# Mutations in a minibinder against YceD

The target is large ribosomal RNA subunit accumulation protein YceD from Kangiellaceae.

Target sequence: MSSRRFPASLSPNKFVDQGKEIDATLEIDYFERFRQLLNSSKGEIHCKINGERVKDTRTTSLHVALTGEVELVCQGCTEPFMFKLDRQAVLRPVYSEEQMNNAPDDVEPVLVGEDGLDIKSAVEDELILTLPLIPLFGECKELETYQSGELPEETIEQAEKDNPFNALKDLKFD

Starting binder sequence: QRYIDDPRIQQAYLIAARLRRGREAPRRIYAKNREEAIEKAVRIYREAVGGDEELTEEFRRILRQ

Folding the sequences together gives this model.
């Protein structure tokens, strides 16, 4: 069931100080930019957000966990398939471009505006980042790898690790 | 300059901007055509990968598909 209580924005300090948590199930259509990258509105997003104050600082962190299934189209065989997403991110509210540029590597800085932190857009960015730029399913992933030469099991694993978008692993917060 | 409203290019822009460590990606991409919008994303990506030309060319190739 979709939650109408998912805020579009929040105050990070109040969220953390009041011990608030978000635990919502959202329809795909709630995320307009994300939806434009999908084959349909099939599926739903489970979003959990909790916060903490960083030890010995006035700084907060928002821990975002996103799971769900969405429909993509395989670029190899043009058949639709369900893509399972599971992403965790640590958002760091920042209040200036200097803070944005100086944020640690293990968090994602998010600028807080006049109306607070735009949590809907920040979550939507994390969802967009979960999607492969070239969706491939099943045999289409293996056939593309196969066309590159010999394919022992080690080579297959290396090809998956050599995916040019594995650099997105640098954006994972595990 | 024109507003380029292509979701795949917007996705690529977000990827490139995020790799450059926390810089905001604009929601609207202004360019005279799709090719220019792609090259703007590629320029940010090249910067994020430290000028690695092989990674940059692969990124460009993917966007031009």

Nothing here has been assayed: every structure and every effect on binding is a computed prediction.

## 1. Pro7Trp + Ile15Tyr

With the starting design as the baseline, Pro7Trp + Ile15Tyr sharply lowers predicted affinity. Both positions lie in the binder's first helix, where Pro7 rests against target Gln36 and Leu37, and Ile15 grazes target Leu129. The variant has no reliable bound structure. The aromatic rings may be too bulky here, though their effects cannot be separated.

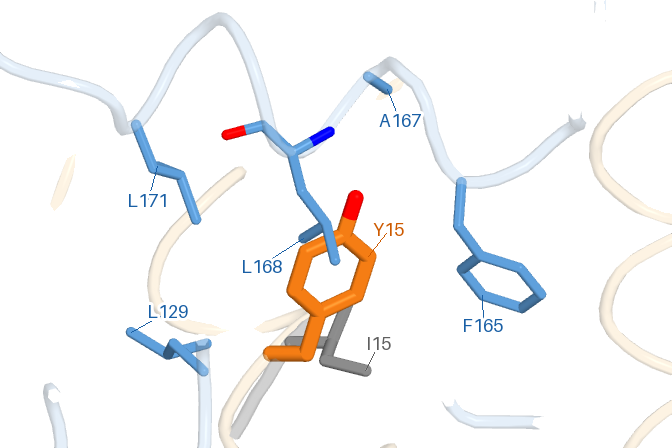
Ile15Tyr overlaid on the baseline pose, with the old side chain gray, the new one orange and target residues, including Leu129 and Phe165, blue. In every panel, a dashed line is a polar contact in that particular model; the text goes by what most predictions agree on, which may be fewer bonds.

## 2. Ala12Gly + Ile15Leu

The predicted outcome of Ala12Gly + Ile15Leu is a large gain in binding. In helix 1, Leu15 packs against target Leu129 and Leu133, where isoleucine only brushed Leu129. Gly12 lightly touches target Leu133, whereas alanine had no steady contact, and the binder shifts its pose. Leucine branches farther from the backbone and may fit this hydrophobic patch better, while glycine may allow a closer approach. Both mutations enter the baseline.

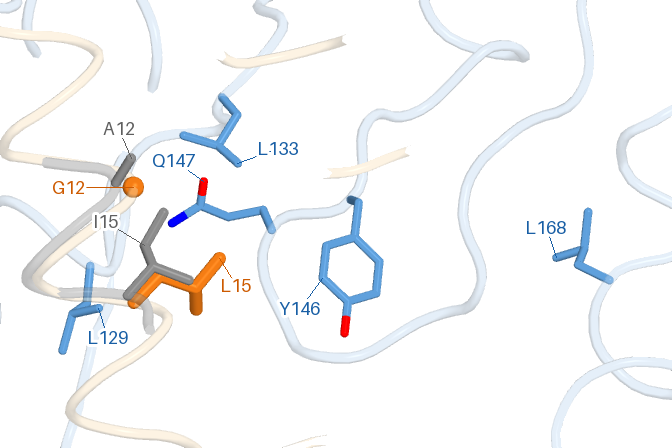
Ile15Leu and Ala12Gly with target residues including Leu129 and Leu133.

## 3. Phe59Met + Ile62Met

Modelled binding deteriorates greatly after Phe59Met + Ile62Met. In binder helix 3, Phe59 lies against target Leu133, and Ile62 against Leu133 and Ile134. The methionines keep those partners, and binder Leu55 gains target Leu168, so the contacts do not explain the loss. Flexible methionines may cost more to hold in place.

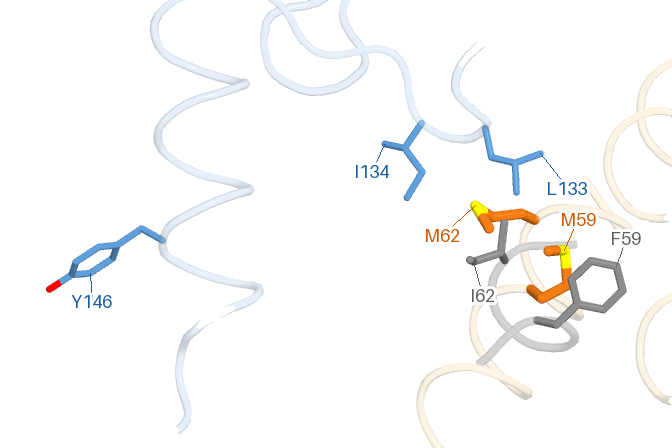
Ile62Met and Phe59Met with target Leu133, Ile134 and Tyr146.

## 4. Arg18Leu + Leu55Tyr

In simulations, the Arg18Leu + Leu55Tyr variant binds far less favorably than the baseline. Arg18, in helix 1, forms salt bridges with target Glu108 and Glu126 and packs against Leu129, despite the nearby positive charge of target Arg87. Binder Leu55, in helix 3, has no lasting contact. The variant cannot be placed with confidence, plausibly because leucine cannot pair with the glutamates.

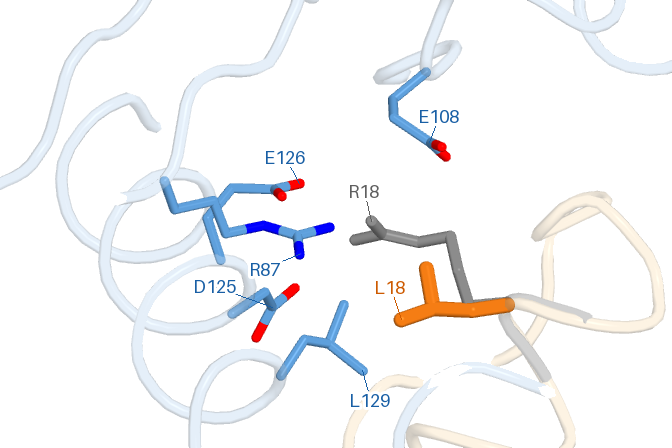
Arg18Leu overlaid on the baseline pose, with target Arg87, Glu108 and Glu126.

## 5. Gly12Lys + Glu24Lys

Against the baseline, Gly12Lys + Glu24Lys greatly lowers expected affinity. Binder Gly12 skims target Leu133, and loop residue Glu24 skims target Met100 and Leu111. No dependable pose emerges for the variant. Lysine at position 12 may crowd a hydrophobic surface, and the charge reversal at 24 could also contribute.

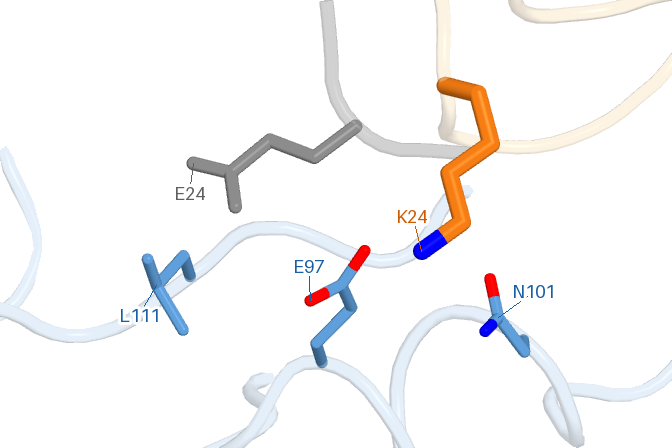
Glu24Lys overlaid on the baseline pose, with target Glu97, Asn101 and Leu111.

## 6. Arg8Met + Tyr45Leu

The computed outcome of Arg8Met + Tyr45Leu is a large loss of binding. Arg8, in helix 1, hydrogen-bonds to the backbone of target Leu133, while Met8 instead packs against target Leu133 and Phe165. In helix 2, Tyr45 has no steady contact and Leu45 just reaches target Leu168.

The pose shifts, with binder Gln11 bonding to the backbone of target Ile128 and binder Leu15 meeting target Phe165 and Lys169. These additions apparently fail to offset the lost hydrogen bond or a disturbance within the binder.

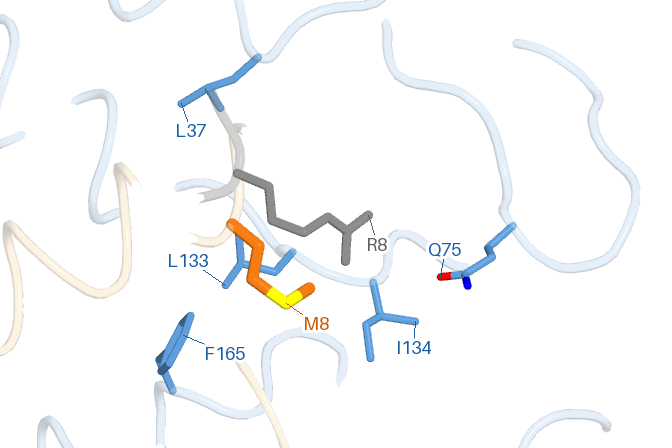
Arg8Met with target residues including Leu133, Ile134 and Phe165.

## 7. Leu15Asn + Arg21Tyr

Predicted binding deteriorates sharply after Leu15Asn + Arg21Tyr. In the baseline, Leu15 covers target Leu129 and Leu133, and loop residue Arg21 leans on target Asp105. The variant's placement is uncertain, but both changes look unsuitable: one puts a polar amide on a hydrophobic patch, and the other removes a positive charge beside an acid.

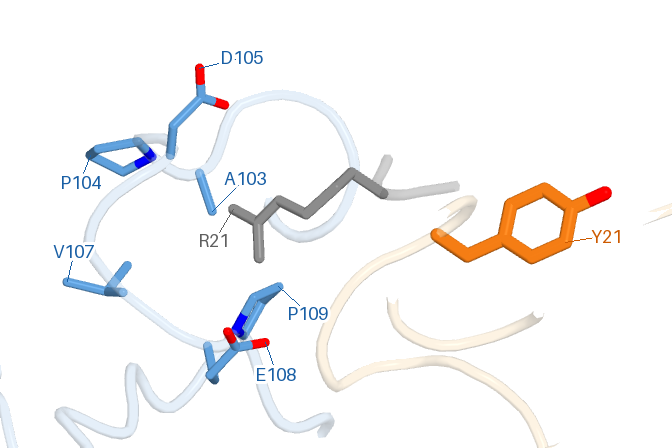
Arg21Tyr overlaid on the baseline pose, with target Pro104, Asp105 and Glu108.

## 8. Arg18Ala + Leu19Val

The simulated Arg18Ala + Leu19Val variant binds much less favorably than the baseline. It has no well-defined pose, and alanine cannot reproduce the salt bridges from Arg18 to target Glu108 and Glu126. Binder Leu19 has no steady target contact, although valine, a poorer helix former, could weaken helix 1.

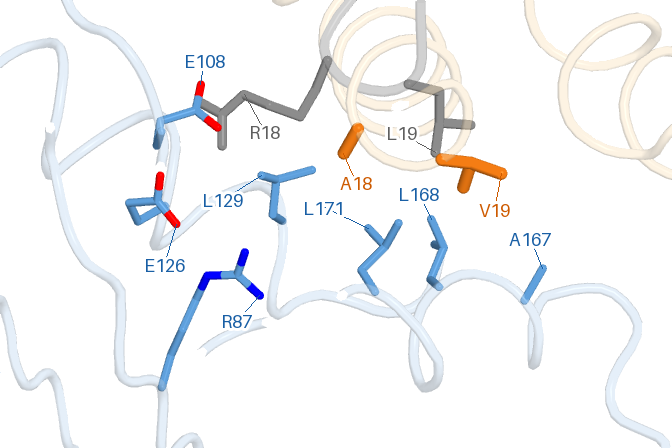
Arg18Ala and Leu19Val with target residues including Glu108, Glu126 and Leu129.

## 9. Gln10Asn + Gly51Tyr

Relative to the baseline, Gln10Asn + Gly51Tyr greatly raises predicted affinity. Neither position 10 in helix 1 nor position 51 in a loop steadily touches the target, before or after, so their contacts do not explain the gain. An indirect effect on the binder's shape is possible.

Both mutations are carried forward. In this new baseline, binder Arg21 forms salt bridges with target Asp105 and Glu108, binder Leu19 meets target Pro164, and binder Leu15 packs against target Leu129 alone.

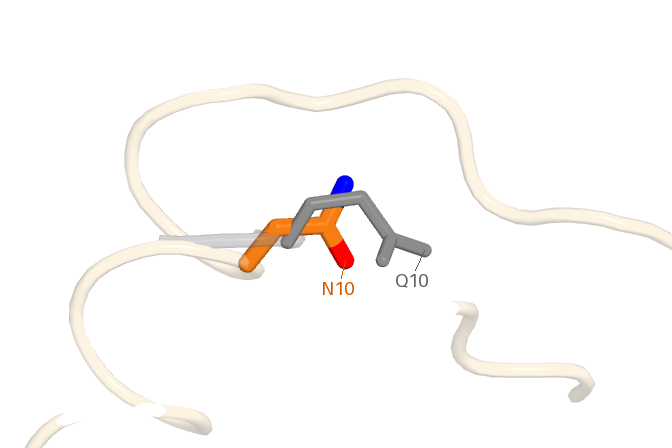
Gln10Asn, with no target residue close enough to be drawn.

## 10. Gln11Ser + Arg18Lys

The expected outcome of Gln11Ser + Arg18Lys is a large loss of binding. Gln11, in helix 1, nestles among target Leu37, Ile128 and Leu133 and hydrogen-bonds to the backbone of Leu131. The variant yields no trustworthy complex. Serine is probably too short for those contacts, and lysine, though positive, may not span target Glu108 and Glu126 as arginine does.

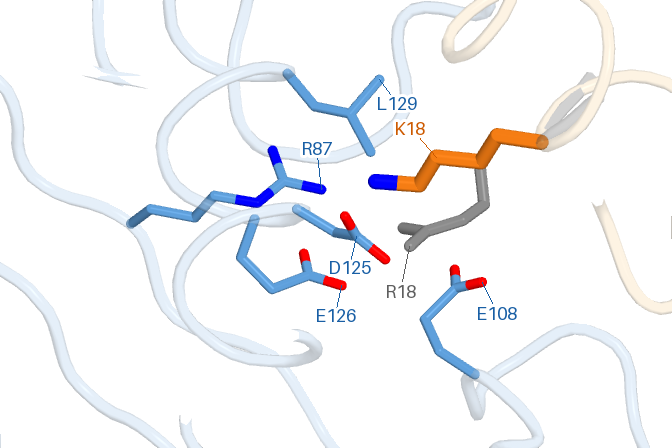
Arg18Lys overlaid on the baseline pose, with target Glu108, Glu126 and Leu129.

## 11. Arg27Ser + Glu58Trp

Computed binding deteriorates after Arg27Ser + Glu58Trp. Loop residue Arg27 touches target Ser121 and forms a salt bridge with Asp125, and serine keeps neither contact. In helix 3, Trp58 reaches target Leu133 and Tyr146, where glutamate had no steady partner. The pose shifts and binder Phe59 regains target Leu133, but the added packing seems not to repay the lost charge pair.

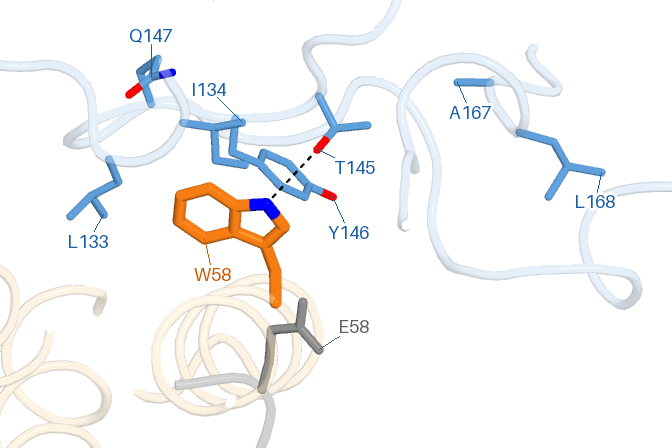
Glu58Trp with target residues including Leu133 and Tyr146.

## 12. Leu15Phe + Tyr45Glu

In the model, the Leu15Phe + Tyr45Glu variant binds far less favorably than the baseline. Leu15 sits against target Leu129, and binder Tyr45 now grazes target Phe165 and Ala167. The variant's pose is unresolved. Phenylalanine may overfill the leucine's space, and glutamate may be poorly suited to its nonpolar neighbors.

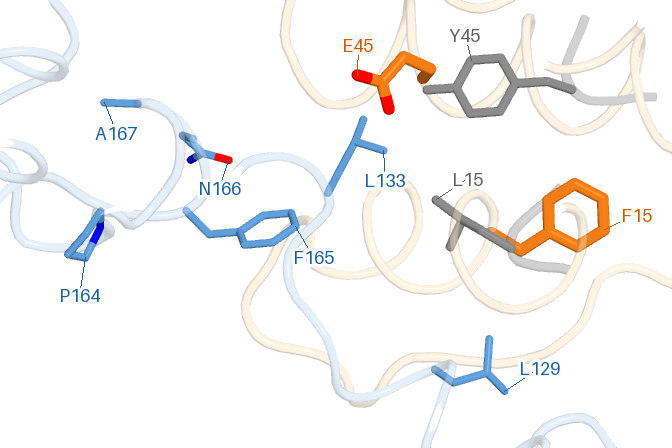
Leu15Phe and Tyr45Glu with target residues including Leu129, Phe165 and Ala167.

## 13. Leu19Met + Glu58Asp

Leu19Met + Glu58Asp keeps predicted affinity at about the baseline level. Met19 gives up leucine's contact with target Pro164, and neither acid at position 58 engages the target steadily. The Pro164 contact therefore seems to contribute little. The baseline stays unchanged.

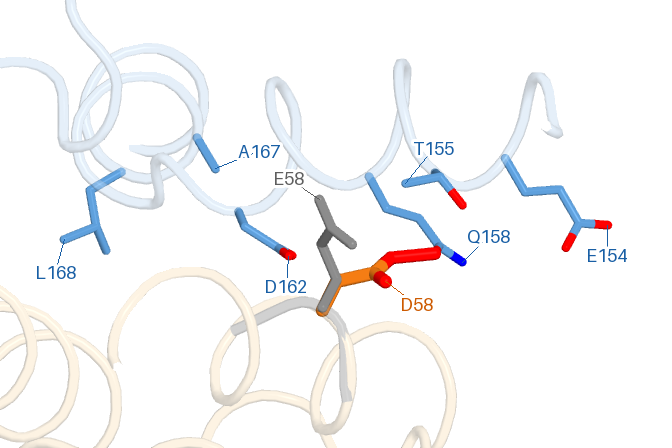
Glu58Asp with target residues including Gln158, Asp162 and Ala167.

## 14. Arg18Leu + Gln65Glu

The modelled outcome of Arg18Leu + Gln65Glu is a large loss of binding. Leucine again removes the charge that pairs with target Glu108 and Glu126. At the binder's C-terminus, Gln65 hydrogen-bonds to target Gln75. Without a credible pose for the variant, it is unclear whether glutamate could keep that bond.

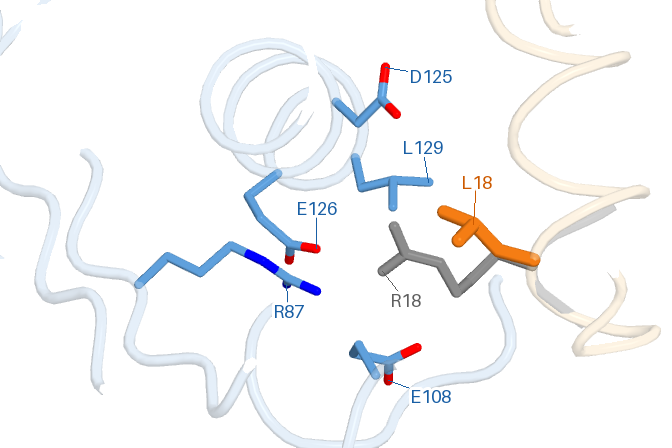
Arg18Leu overlaid on the baseline pose, with target Glu108, Asp125 and Glu126.

## 15. Arg18Leu + Arg21Tyr

Binding is predicted to deteriorate greatly after Arg18Leu + Arg21Tyr. Together, the two arginines form salt bridges with target Asp105, Glu108 and Glu126, and binder Arg21 also hydrogen-bonds to the backbone of target Pro104 and Val107. The variant finds no convincing position, probably because this acidic patch loses both positive partners.

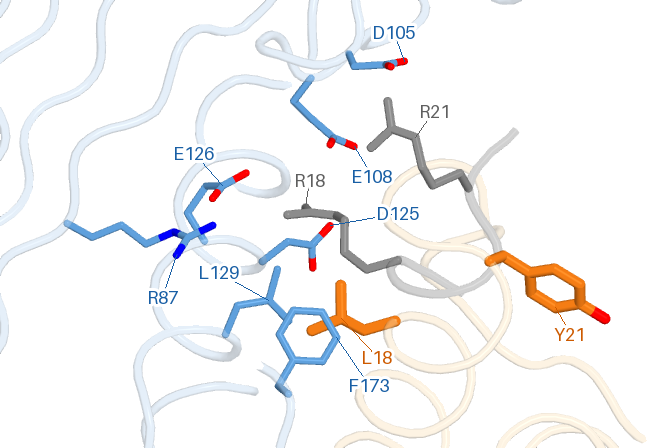
Arg18Leu and Arg21Tyr with target residues including Asp105, Glu108 and Glu126.

## 16. Arg8His + Gly12Gln

In simulations, the Arg8His + Gly12Gln variant binds much less favorably than the baseline. Arg8 now only brushes target Leu37, Gln75, Leu133 and Ile134, and binder Gly12 skims target Leu133. These faint contacts explain little, and the variant cannot be reliably positioned. Glutamine, like lysine earlier, may need more room than position 12 offers.

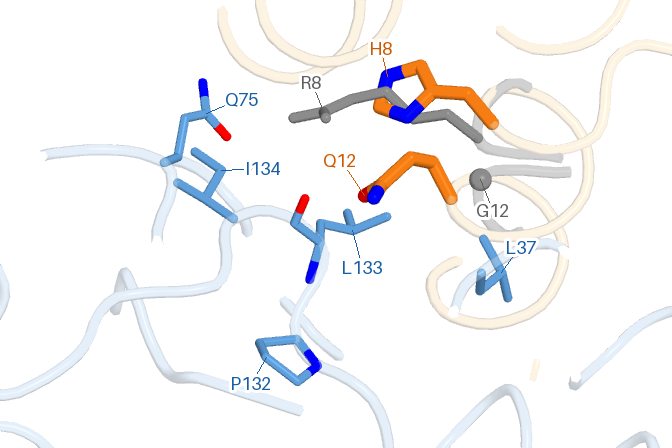
Arg8His and Gly12Gln overlaid on the baseline pose, with target Leu37, Gln75 and Leu133.

## 17. Leu15Ile + Arg18Leu

Compared with the baseline, Leu15Ile + Arg18Leu sharply lowers computed affinity. Both original side chains pack against target Leu129, and the variant has no clear binding mode. Isoleucine at 15 only grazed that leucine in the starting design but still allowed a pose, which suggests that losing the salt bridges of Arg18 contributes.

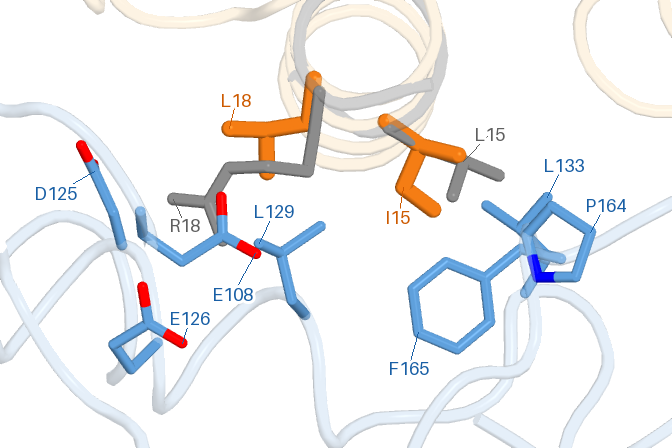
Arg18Leu and Leu15Ile overlaid on the baseline pose, with target Glu108, Glu126 and Leu129.

## 18. Arg23Asn + Gln65Thr

The predicted outcome of Arg23Asn + Gln65Thr is a loss of binding. Loop residue Arg23 forms a salt bridge with target Glu97, and its backbone hydrogen-bonds to target Asn101. Asparagine hardly reaches either. Thr65 drops the hydrogen bond to target Gln75, and binder Arg27 no longer packs against target Asp125. The shorter side chains appear unable to maintain these polar contacts.

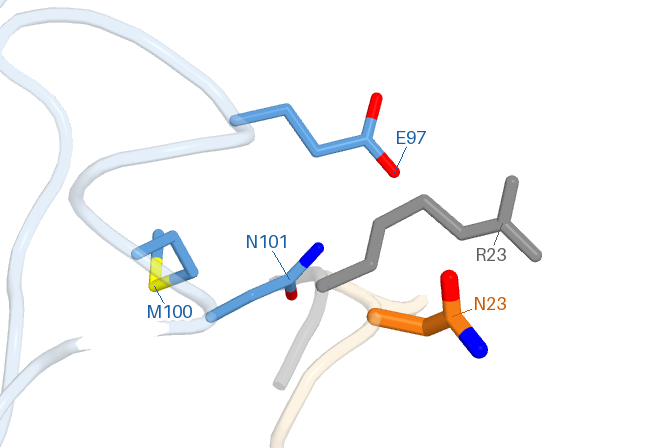
Arg23Asn with target Glu97, Met100 and Asn101.

## The final design and what the target favors

The best design is variant 9, which carries Gln10Asn + Ala12Gly + Ile15Leu + Gly51Tyr. It has a confidently modelled interface and is predicted to bind far better than the start.

Final binder sequence: QRYIDDPRINQGYLLAARLRRGREAPRRIYAKNREEAIEKAVRIYREAVGYDEELTEEFRRILRQ

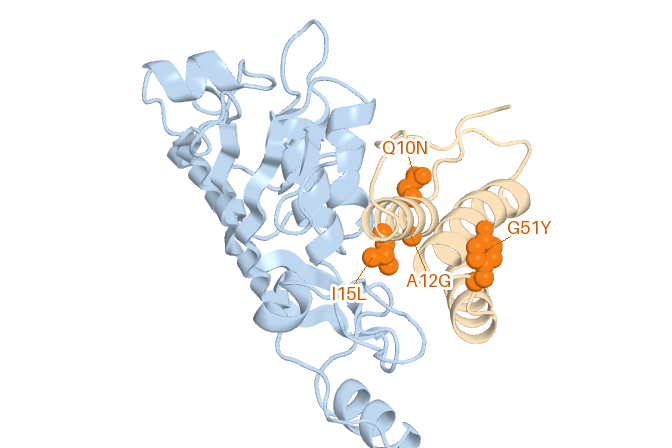
The whole final complex, with the target pale blue, the binder pale orange and side chains that differ from the start as orange spheres.

The predictions favor a first helix that fits closely against the target's hydrophobic surface at Leu37, Ile128, Leu129 and Leu133. Binder Pro7, Gln11, Leu14 and Leu15 supply the packing, with Gln11 adding a hydrogen bond to the target backbone and Ile62 contributing from helix 3. The best designs pair leucine at 15 with glycine at 12. Asn10 and Tyr51 are also favored together, though neither has a steady target contact.

For the target's acidic residues, the predictions favor arginines on the binder: Arg18 for Glu108 and Glu126, Arg21 for Asp105 and Glu108, Arg23 for Glu97, and Arg27 for Asp125. Binder Gln65 adds a hydrogen bond to target Gln75.

The predictions disfavor replacing these arginines, even with lysine at 18, as well as shortening Gln11, placing long side chains at 12, using aromatic or polar residues at 15, and putting methionines at both 59 and 62. Variants that trade polar contacts for extra hydrophobic packing also fare worse. Because every variant combines two mutations, each single-position preference remains an inference.